Side-chain swaps in a minibinder against a YbaB/EbfC family protein

A tyrosine projects from a helix of the target, a YbaB/EbfC DNA-binding family protein from Microbacterium, and meets two helices of a 76-residue minibinder. The structures here are modeled rather than measured, so read every effect on binding as a prediction.

Target: MVAPDFSGVPFDVQERLAARDAKYAAAIARGTAFEAVRTAVETAQGAAVSFQGEVRATVSSRGLLTELHVSARGVALGPRALSRLVTATIREALTNLQENLTNAIEEADPGVAGASVLSEMRAGLVGPLSLLDAEGPVQGLR

Starting binder: SFIDKLENIMRKVFFQSIKEILSDLKFFKESGILSKEEAREKLASEAPDIARLMRIAVTTPEQLEEVLKLIREVLN

Folding the sequences together gives this model.
Amino acid sequence: MVAPDFSGVPFDVQERLAARDAKYAAAIARGTAFEAVRTAVETAQGAAVSFQGEVRATVSSRGLLTELHVSARGVALGPRALSRLVTATIREALTNLQENLTNAIEEADPGVAGASVLSEMRAGLVGPLSLLDAEGPVQGLR
Amino acid sequence: SFIDKLENIMRKVFFQSIKEILSDLKFFKESGILSKEEAREKLASEAPDIARLMRIAVTTPEQLEEVLKLIREVLN
């Protein structure tokens, strides 16, 4: 069967107007969501605590270490073990920051723009884990 | 920075949305689906919201000129 020739047949005006008005409403909603996403991203933090509470680390939305606490139990591990645990705890805090950013973006903008940002973060192209770029072996860590 | 990249991605989507919104109005006017007066009234009613989106999405003179051209075409 040959596909119908729609040249010369008017497109459904009501459907086209409704589709355009839906695009307009979505654009307005995205503007509101953008402001919410920016606020959520700017205030997000990542935090982690080592298994027995030896180390606690907090990173800001920009991935900067803002708090580091080491307990007496942590000090007792000695410098090499403590250094490895601190490094691991900071990496976990960055991972949690990315999860918190993901959740905040999904809540504020579940639409196409939010999905694009999340796709790039999951691929490591943007986001807190891109700051680590190389996981590198922990060989030689003190 | 990560935040700057996130904002840039979002701004690109908003800019495309603004262009699509205005291009649809232009098409409706040129095709006769809306009269010139109806297109003008619809644009006027949407102008505050479009201006807010432009503040978010329009960051270059080239982008501003693209949007202004579409607005002029809707109004003509």

That tyrosine is target Tyr24. All swaps are in the binder, and each step is compared with the incumbent, the best design so far.

1. Binder Phe2 lies against target Leu101, Met121 and Gly127, while binder Glu20 grazes target Lys23. Here's my read on p.Phe2Gln with p.Glu20Gln: probably no real difference in predicted affinity. The binder shifts, and Gln2 meets target Gly124, so repacking may offset the lost ring. The start remains the incumbent.

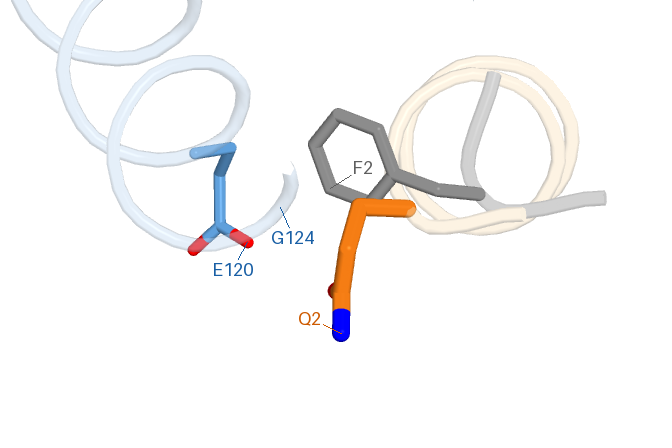
The p.Phe2Gln swap (old side chain gray, new orange) near target Glu120 and Gly124 (blue), with the old binder laid onto the new pose. Throughout, dashed lines are the polar contacts of just the one model drawn; some don't hold up in repeat predictions, and the text doesn't count them.

2. Binder Val13 skims target Arg30 and Ala113; binder Ile21 touches target Tyr24 and has a backbone hydrogen bond with target Arg20. Pairing p.Val13Met with p.Ile21Glu probably impairs binding, as modeled. No reliable placement emerges, so contacts cannot explain the loss.

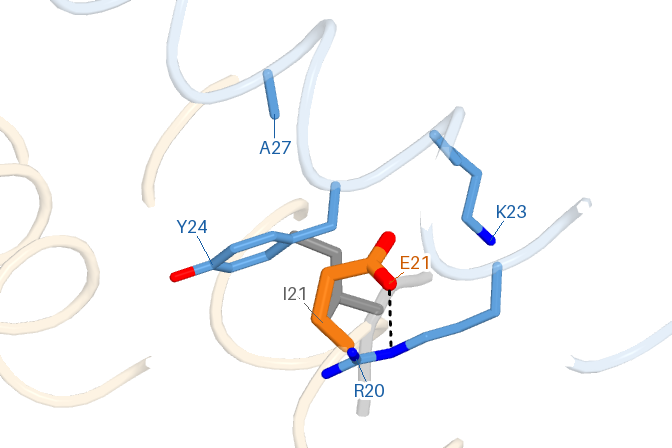
The p.Ile21Glu swap with target Arg20, Lys23, Tyr24 and Ala27.

3. Binder Phe28 covers target Arg16, Leu17 and Arg20; binder Glu46 salt-bridges target Arg20 and touches Tyr24. With p.Phe28Glu and p.Glu46Trp, binding holds steady, per model. Trp46 rests on target Arg20 and Tyr24, while Glu28 takes over the salt bridge, perhaps compensating. Neither swap is kept.

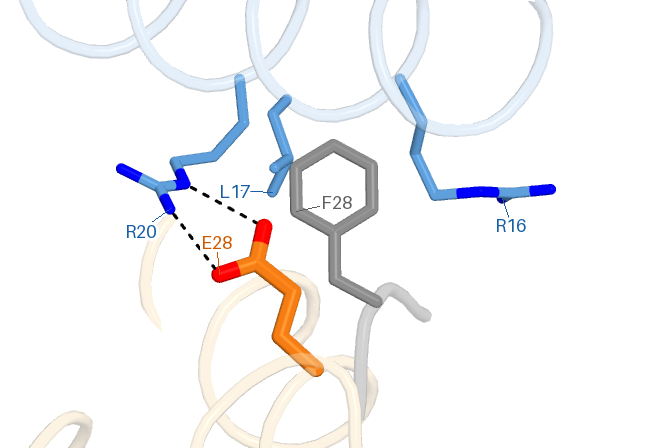
The p.Phe28Glu swap with target Arg16, Leu17 and Arg20.

4. Binder Glu7 touches target Arg38 and sits near another acid, target Glu42. Seemingly, the p.Glu7Tyr variant's predicted affinity is higher than the incumbent's. Tyr7 lies against target Phe34 and Arg38 and hydrogen-bonds to Glu42, likely turning repulsion into attraction. This variant becomes the incumbent.

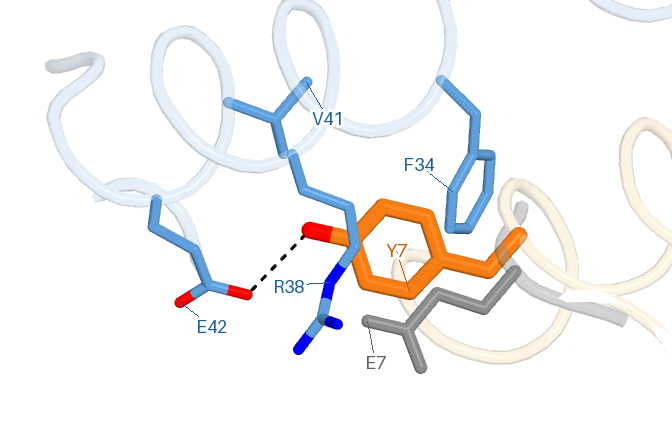
The p.Glu7Tyr swap with target Phe34, Arg38, Val41 and Glu42.

5. Let's talk about p.Asp49Ile with p.Leu53Tyr, on the binder's second helix. Asp49 hydrogen-bonds to target Tyr24, and Leu53 touches target Ala27 and Ile28. The pair badly hurts predicted binding. Ile49 loses the hydrogen bond, while Tyr53 reaches target Gly31 and the Ile28 backbone. Its bulk may displace the binder's first helix, where Tyr7 and Phe14 lose target Phe34.

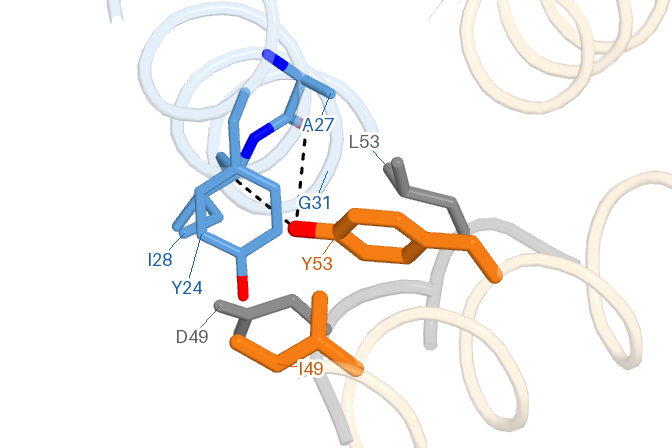
The p.Leu53Tyr and p.Asp49Ile swaps with target Tyr24, Ala27, Ile28 and Gly31.

6. Binder Tyr7 hydrogen-bonds to target Glu42, and binder Ile21 touches target Lys23 and Tyr24. My read on p.Tyr7Phe with p.Ile21Glu: probably a large loss in computed affinity. Phe7 keeps its packing but lacks the bonding hydroxyl. Glu21 salt-bridges target Arg20, yet partly burying a charge may be costly. Either swap could be responsible.

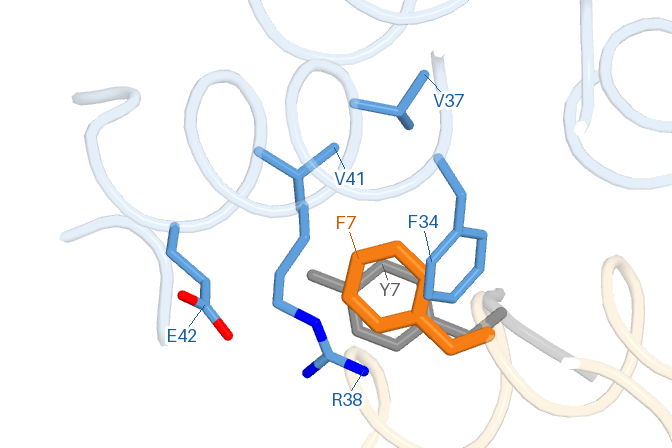
The p.Tyr7Phe swap with target Phe34, Val37, Arg38, Val41 and Glu42.

7. Binder Asp49 touches target Ile28 besides bonding to Tyr24. The p.Asp49Pro swap probably makes no difference to modeled binding. Pro49 retains only Ile28, and binder Ile50 now meets target Tyr24. The hydrogen bond looks dispensable, and the incumbent stays.

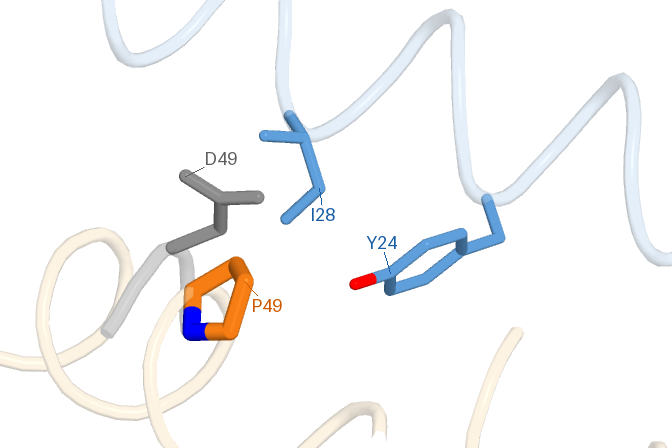
The p.Asp49Pro swap with target Tyr24 and Ile28.

8. Binder Tyr7 contacts target Phe34, Arg38 and Glu42; binder Asp24 salt-bridges target Lys23. With p.Tyr7Val and p.Asp24Trp, binding drops, per model. Val7 hardly reaches the target, and Trp24 leans on target Arg20 without the bridge. Both losses plausibly contribute.

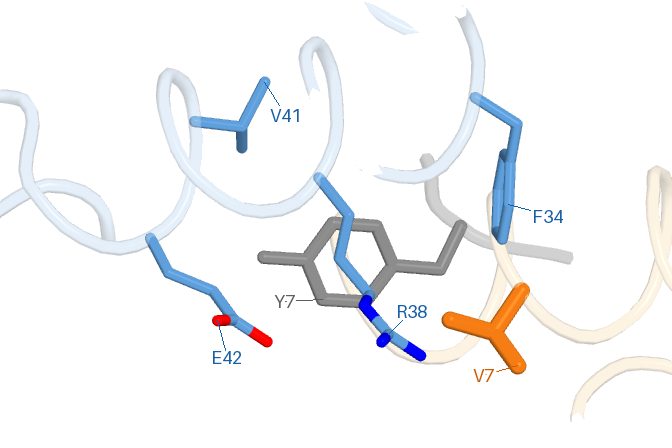
The p.Tyr7Val swap with target Phe34, Arg38, Val41 and Glu42.

9. Binder Asp49 still contacts target Tyr24 and Ile28. Seemingly, the p.Asp49Met variant's predicted affinity about equals the incumbent's. Met49 touches only Ile28, again suggesting that this position's bond to Tyr24 adds little. The swap is not kept.

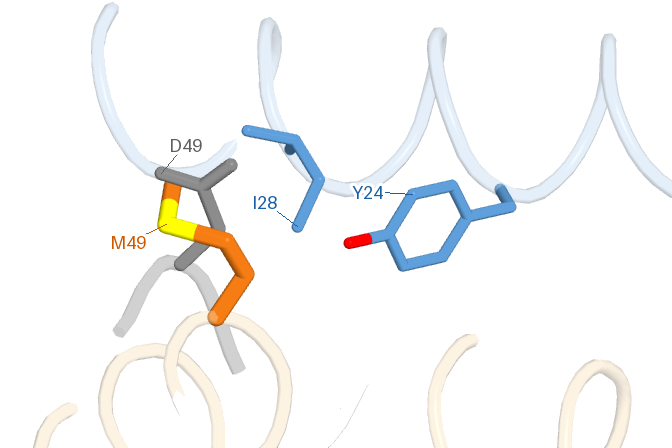
The p.Asp49Met swap with target Tyr24 and Ile28.

10. Let's talk about p.Phe2Trp with p.Asp49Tyr. In the incumbent, Phe2 meets target Arg62, Gly127, Pro128 and Leu131, and Asp49 bonds to target Tyr24. The pair greatly hurts predicted binding. Trp2 moves to target Leu101, Met121 and Gly124, Tyr49 rests on target Tyr24 and Ile28, and binder Lys5 and Ile9 lose contacts. The larger rings may unseat the binder, though neither is tested alone.

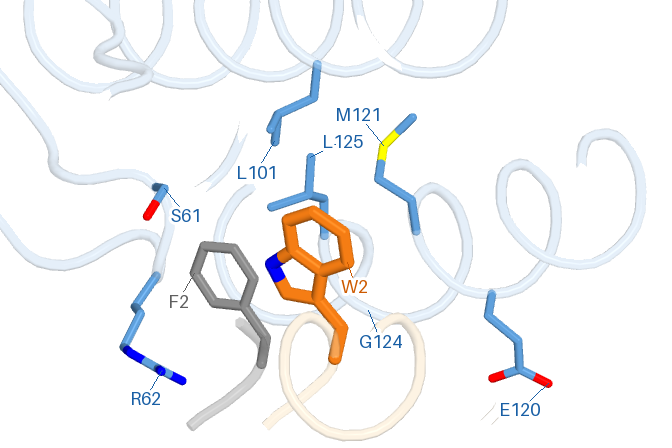
The p.Phe2Trp swap with target residues including Arg62, Leu101, Met121 and Gly124.

11. Binder Met10 nestles among target Phe34, Val37, Asp109, Ala113 and Val117; binder Glu46 pairs with target Arg20. My read on p.Met10Arg with p.Glu46Gly: probably a large loss in predicted affinity. The complex is too uncertain to show contacts. Chemically, a charge in a largely nonpolar pocket and a glycine within a helix are both suspects.

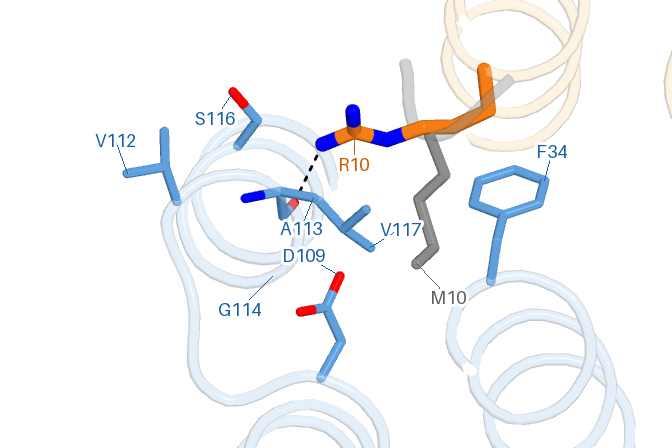
The p.Met10Arg swap with target residues including Phe34, Asp109, Ala113 and Val117.

12. Binder Leu6 rests on target Val117, and binder Phe27 brushes target Arg16. Combining p.Leu6Ala with p.Phe27Pro probably impairs binding, as modeled. Ala6 touches target Met121, while Pro27 finds no lasting partner. Lost nonpolar bulk or a helix strained by proline could explain this.

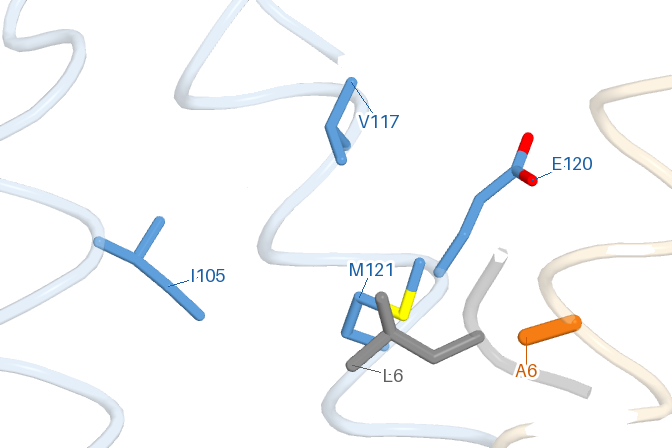
The p.Leu6Ala swap with target Ile105, Val117, Glu120 and Met121.

13. Binder Ile3 touches target Val41 and Arg62; binder Phe28 covers target Arg16, Leu17 and Arg20. With p.Ile3Val and p.Phe28Asp, binding holds steady, per model. Val3 keeps both partners, and Asp28 salt-bridges target Arg16, perhaps offsetting lost packing. The incumbent stays.

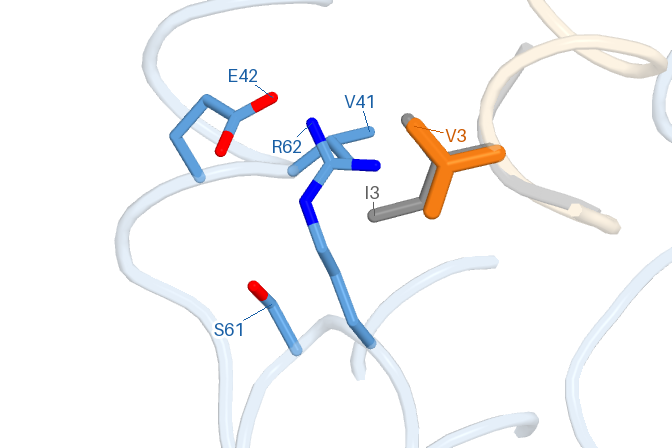
The p.Ile3Val swap with target Val41, Glu42, Ser61 and Arg62.

14. Binder Glu46 salt-bridges target Arg20, close to target Asp21 and Tyr24. Seemingly, the p.Glu46Gln variant's predicted affinity is lower than the incumbent's. Gln46 still touches Tyr24 but offers Arg20 only a hydrogen bond. Charge likely matters here, which fits step 3, where Glu28 supplies a substitute acid.

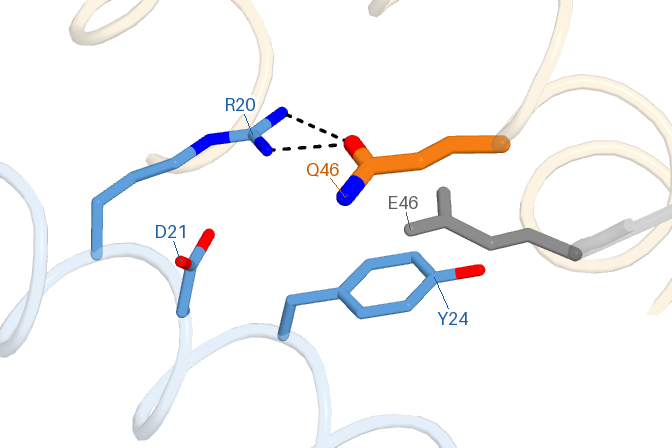
The p.Glu46Gln swap with target Arg20, Asp21 and Tyr24.

15. Let's talk about p.Ile3Arg with p.Val13Lys. Ile3 contacts target Val41 and Arg62, and Val13 contacts target Ala113. The pair helps predicted binding, and both swaps carry forward. Arg3 salt-bridges target Glu42 and hydrogen-bonds to the target backbone at Val41 and Ser61, which may outweigh repulsion from Arg62. Lys13 lies against target Arg30 and may share the credit.

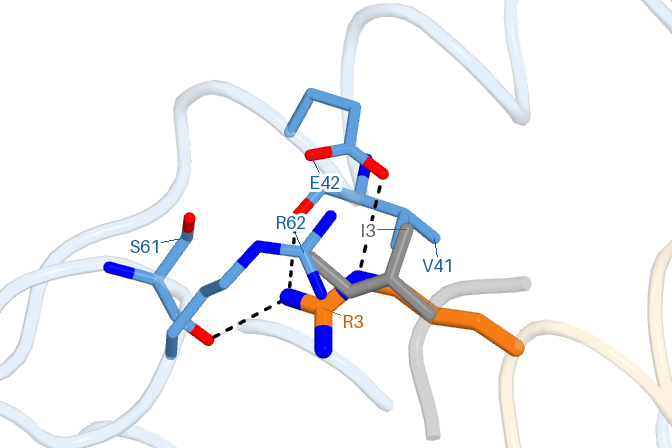
The p.Ile3Arg swap with target Val41, Glu42, Ser61 and Arg62.

16. Binder Arg3 and Tyr7 both engage target Glu42. Here's my read on p.Arg3Glu with p.Tyr7Asp: probably a steep loss in modeled affinity. Glu3 salt-bridges target Arg62, and Asp7 target Arg38. These bridges apparently cannot replace the bonds to Glu42 and the ring's contact with target Phe34.

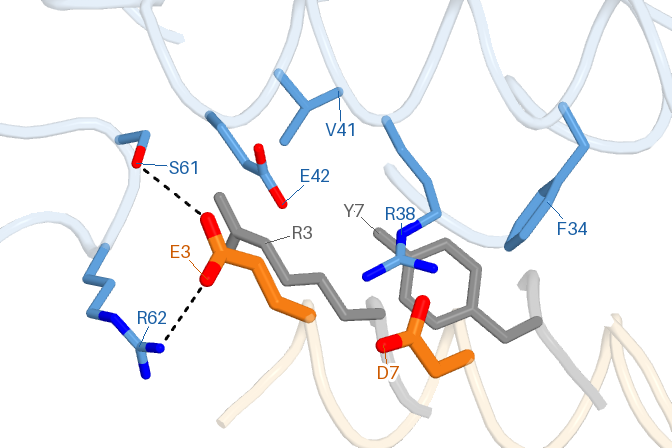
The p.Arg3Glu and p.Tyr7Asp swaps with target residues including Phe34, Arg38, Glu42 and Arg62.

17. Binder Lys5 contacts target Ser116 and Val117 and salt-bridges Glu120; binder Phe14 covers target Arg30, Gly31 and Phe34. Pairing p.Lys5Leu with p.Phe14Ile probably improves binding, as modeled. Leu5 stays on target Ser116 and Val117, Ile14 stays on target Arg30 and Phe34, and binder Met10 and Ile56 gain contacts. The pair may give a snugger nonpolar fit, and both swaps join the incumbent.

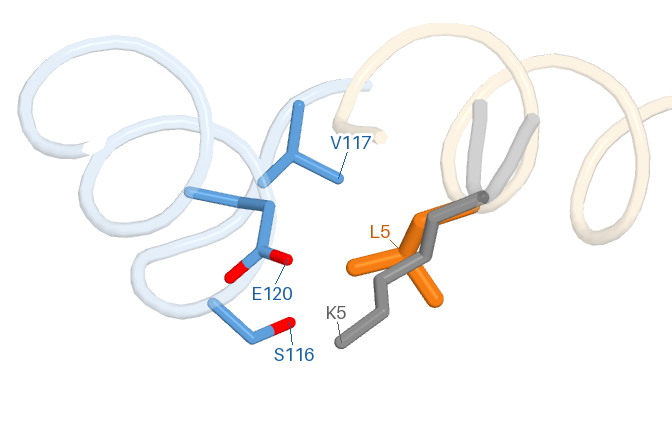
The p.Lys5Leu swap with target Ser116, Val117 and Glu120.

18. Binder Arg11 rests on target Phe34, and binder Glu20 scarcely reaches target Lys23. With p.Arg11Leu and p.Glu20Gln, binding holds steady, per model. The contacts are unchanged, suggesting that neither charge contributes much. Neither swap is kept.

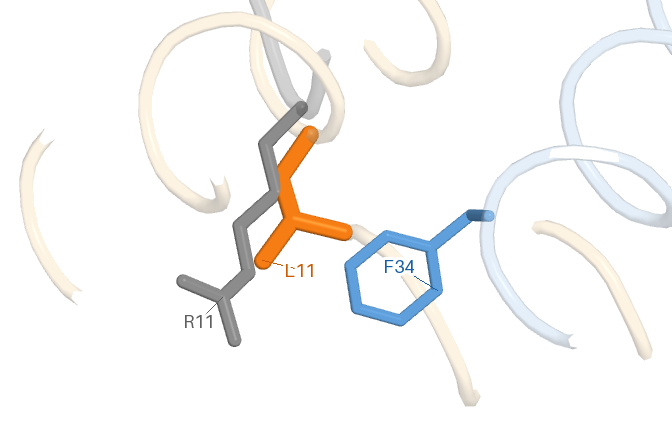
The p.Arg11Leu swap with target Phe34.

19. Binder Phe2 now sits among target Val41, Leu101, Val117, Glu120 and Met121; binder Ile21 touches target Lys23 and Tyr24. Seemingly, with p.Phe2Met and p.Ile21Asn, predicted affinity is lower than the incumbent's. Met2 retains only Glu120 and Met121, while Asn21 bonds to the Tyr24 backbone but loses Lys23. Thinner packing at either position may be the cause.

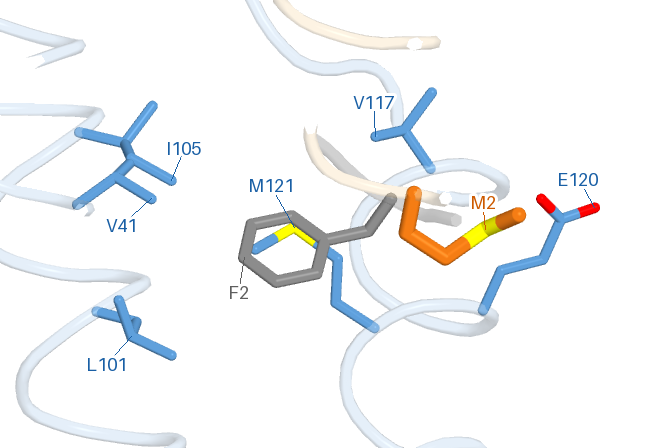
The p.Phe2Met swap with target Val41, Leu101, Ile105, Val117, Glu120 and Met121.

The best design overall carries p.Ile3Arg, p.Lys5Leu, p.Glu7Tyr, p.Val13Lys and p.Phe14Ile. It is predicted to bind far better than the start, through a confidently modeled interface.

Final binder: SFRDLLYNIMRKKIFQSIKEILSDLKFFKESGILSKEEAREKLASEAPDIARLMRIAVTTPEQLEEVLKLIREVLN

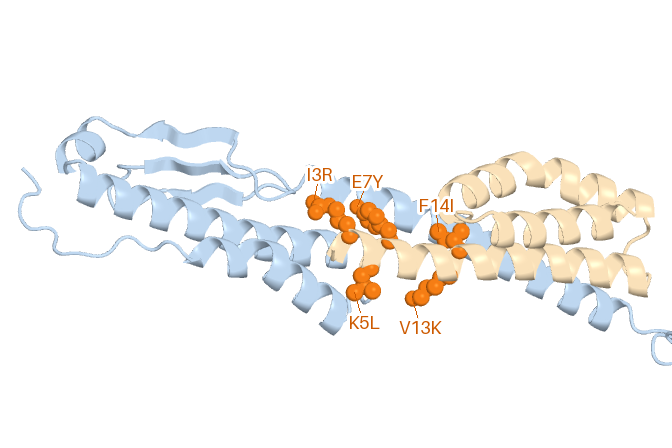
The final complex, with the target pale blue, the binder pale orange and side chains that differ from the start as orange spheres.

The predictions favor a binder that complements target Glu42. Tyrosine at binder position 7 offers it a hydrogen bond while covering target Phe34, and is the only gain tested alone. Arginine at 3 adds a salt bridge and is favored together with lysine at 13. Leucine at 5 and isoleucine at 14 are likewise favored as a pair.

Nonpolar side chains at binder positions 2, 6 and 10 carry the packing around target Val37, Val117 and Met121, although position 2 tolerates glutamine in the starting design. Farther along, the predictions favor isoleucine at 21 against target Tyr24, and an acid at 46 for target Arg20. Binder positions 11, 20, 28 and 49 tolerate some change.

The models argue against removing the acid at binder position 46 without a substitute. On the weaker evidence of paired swaps, they also disfavor acids at 3 and 7, polar residues at 21, arginine at 10, alanine at 6, and larger rings at 2, 49 or 53.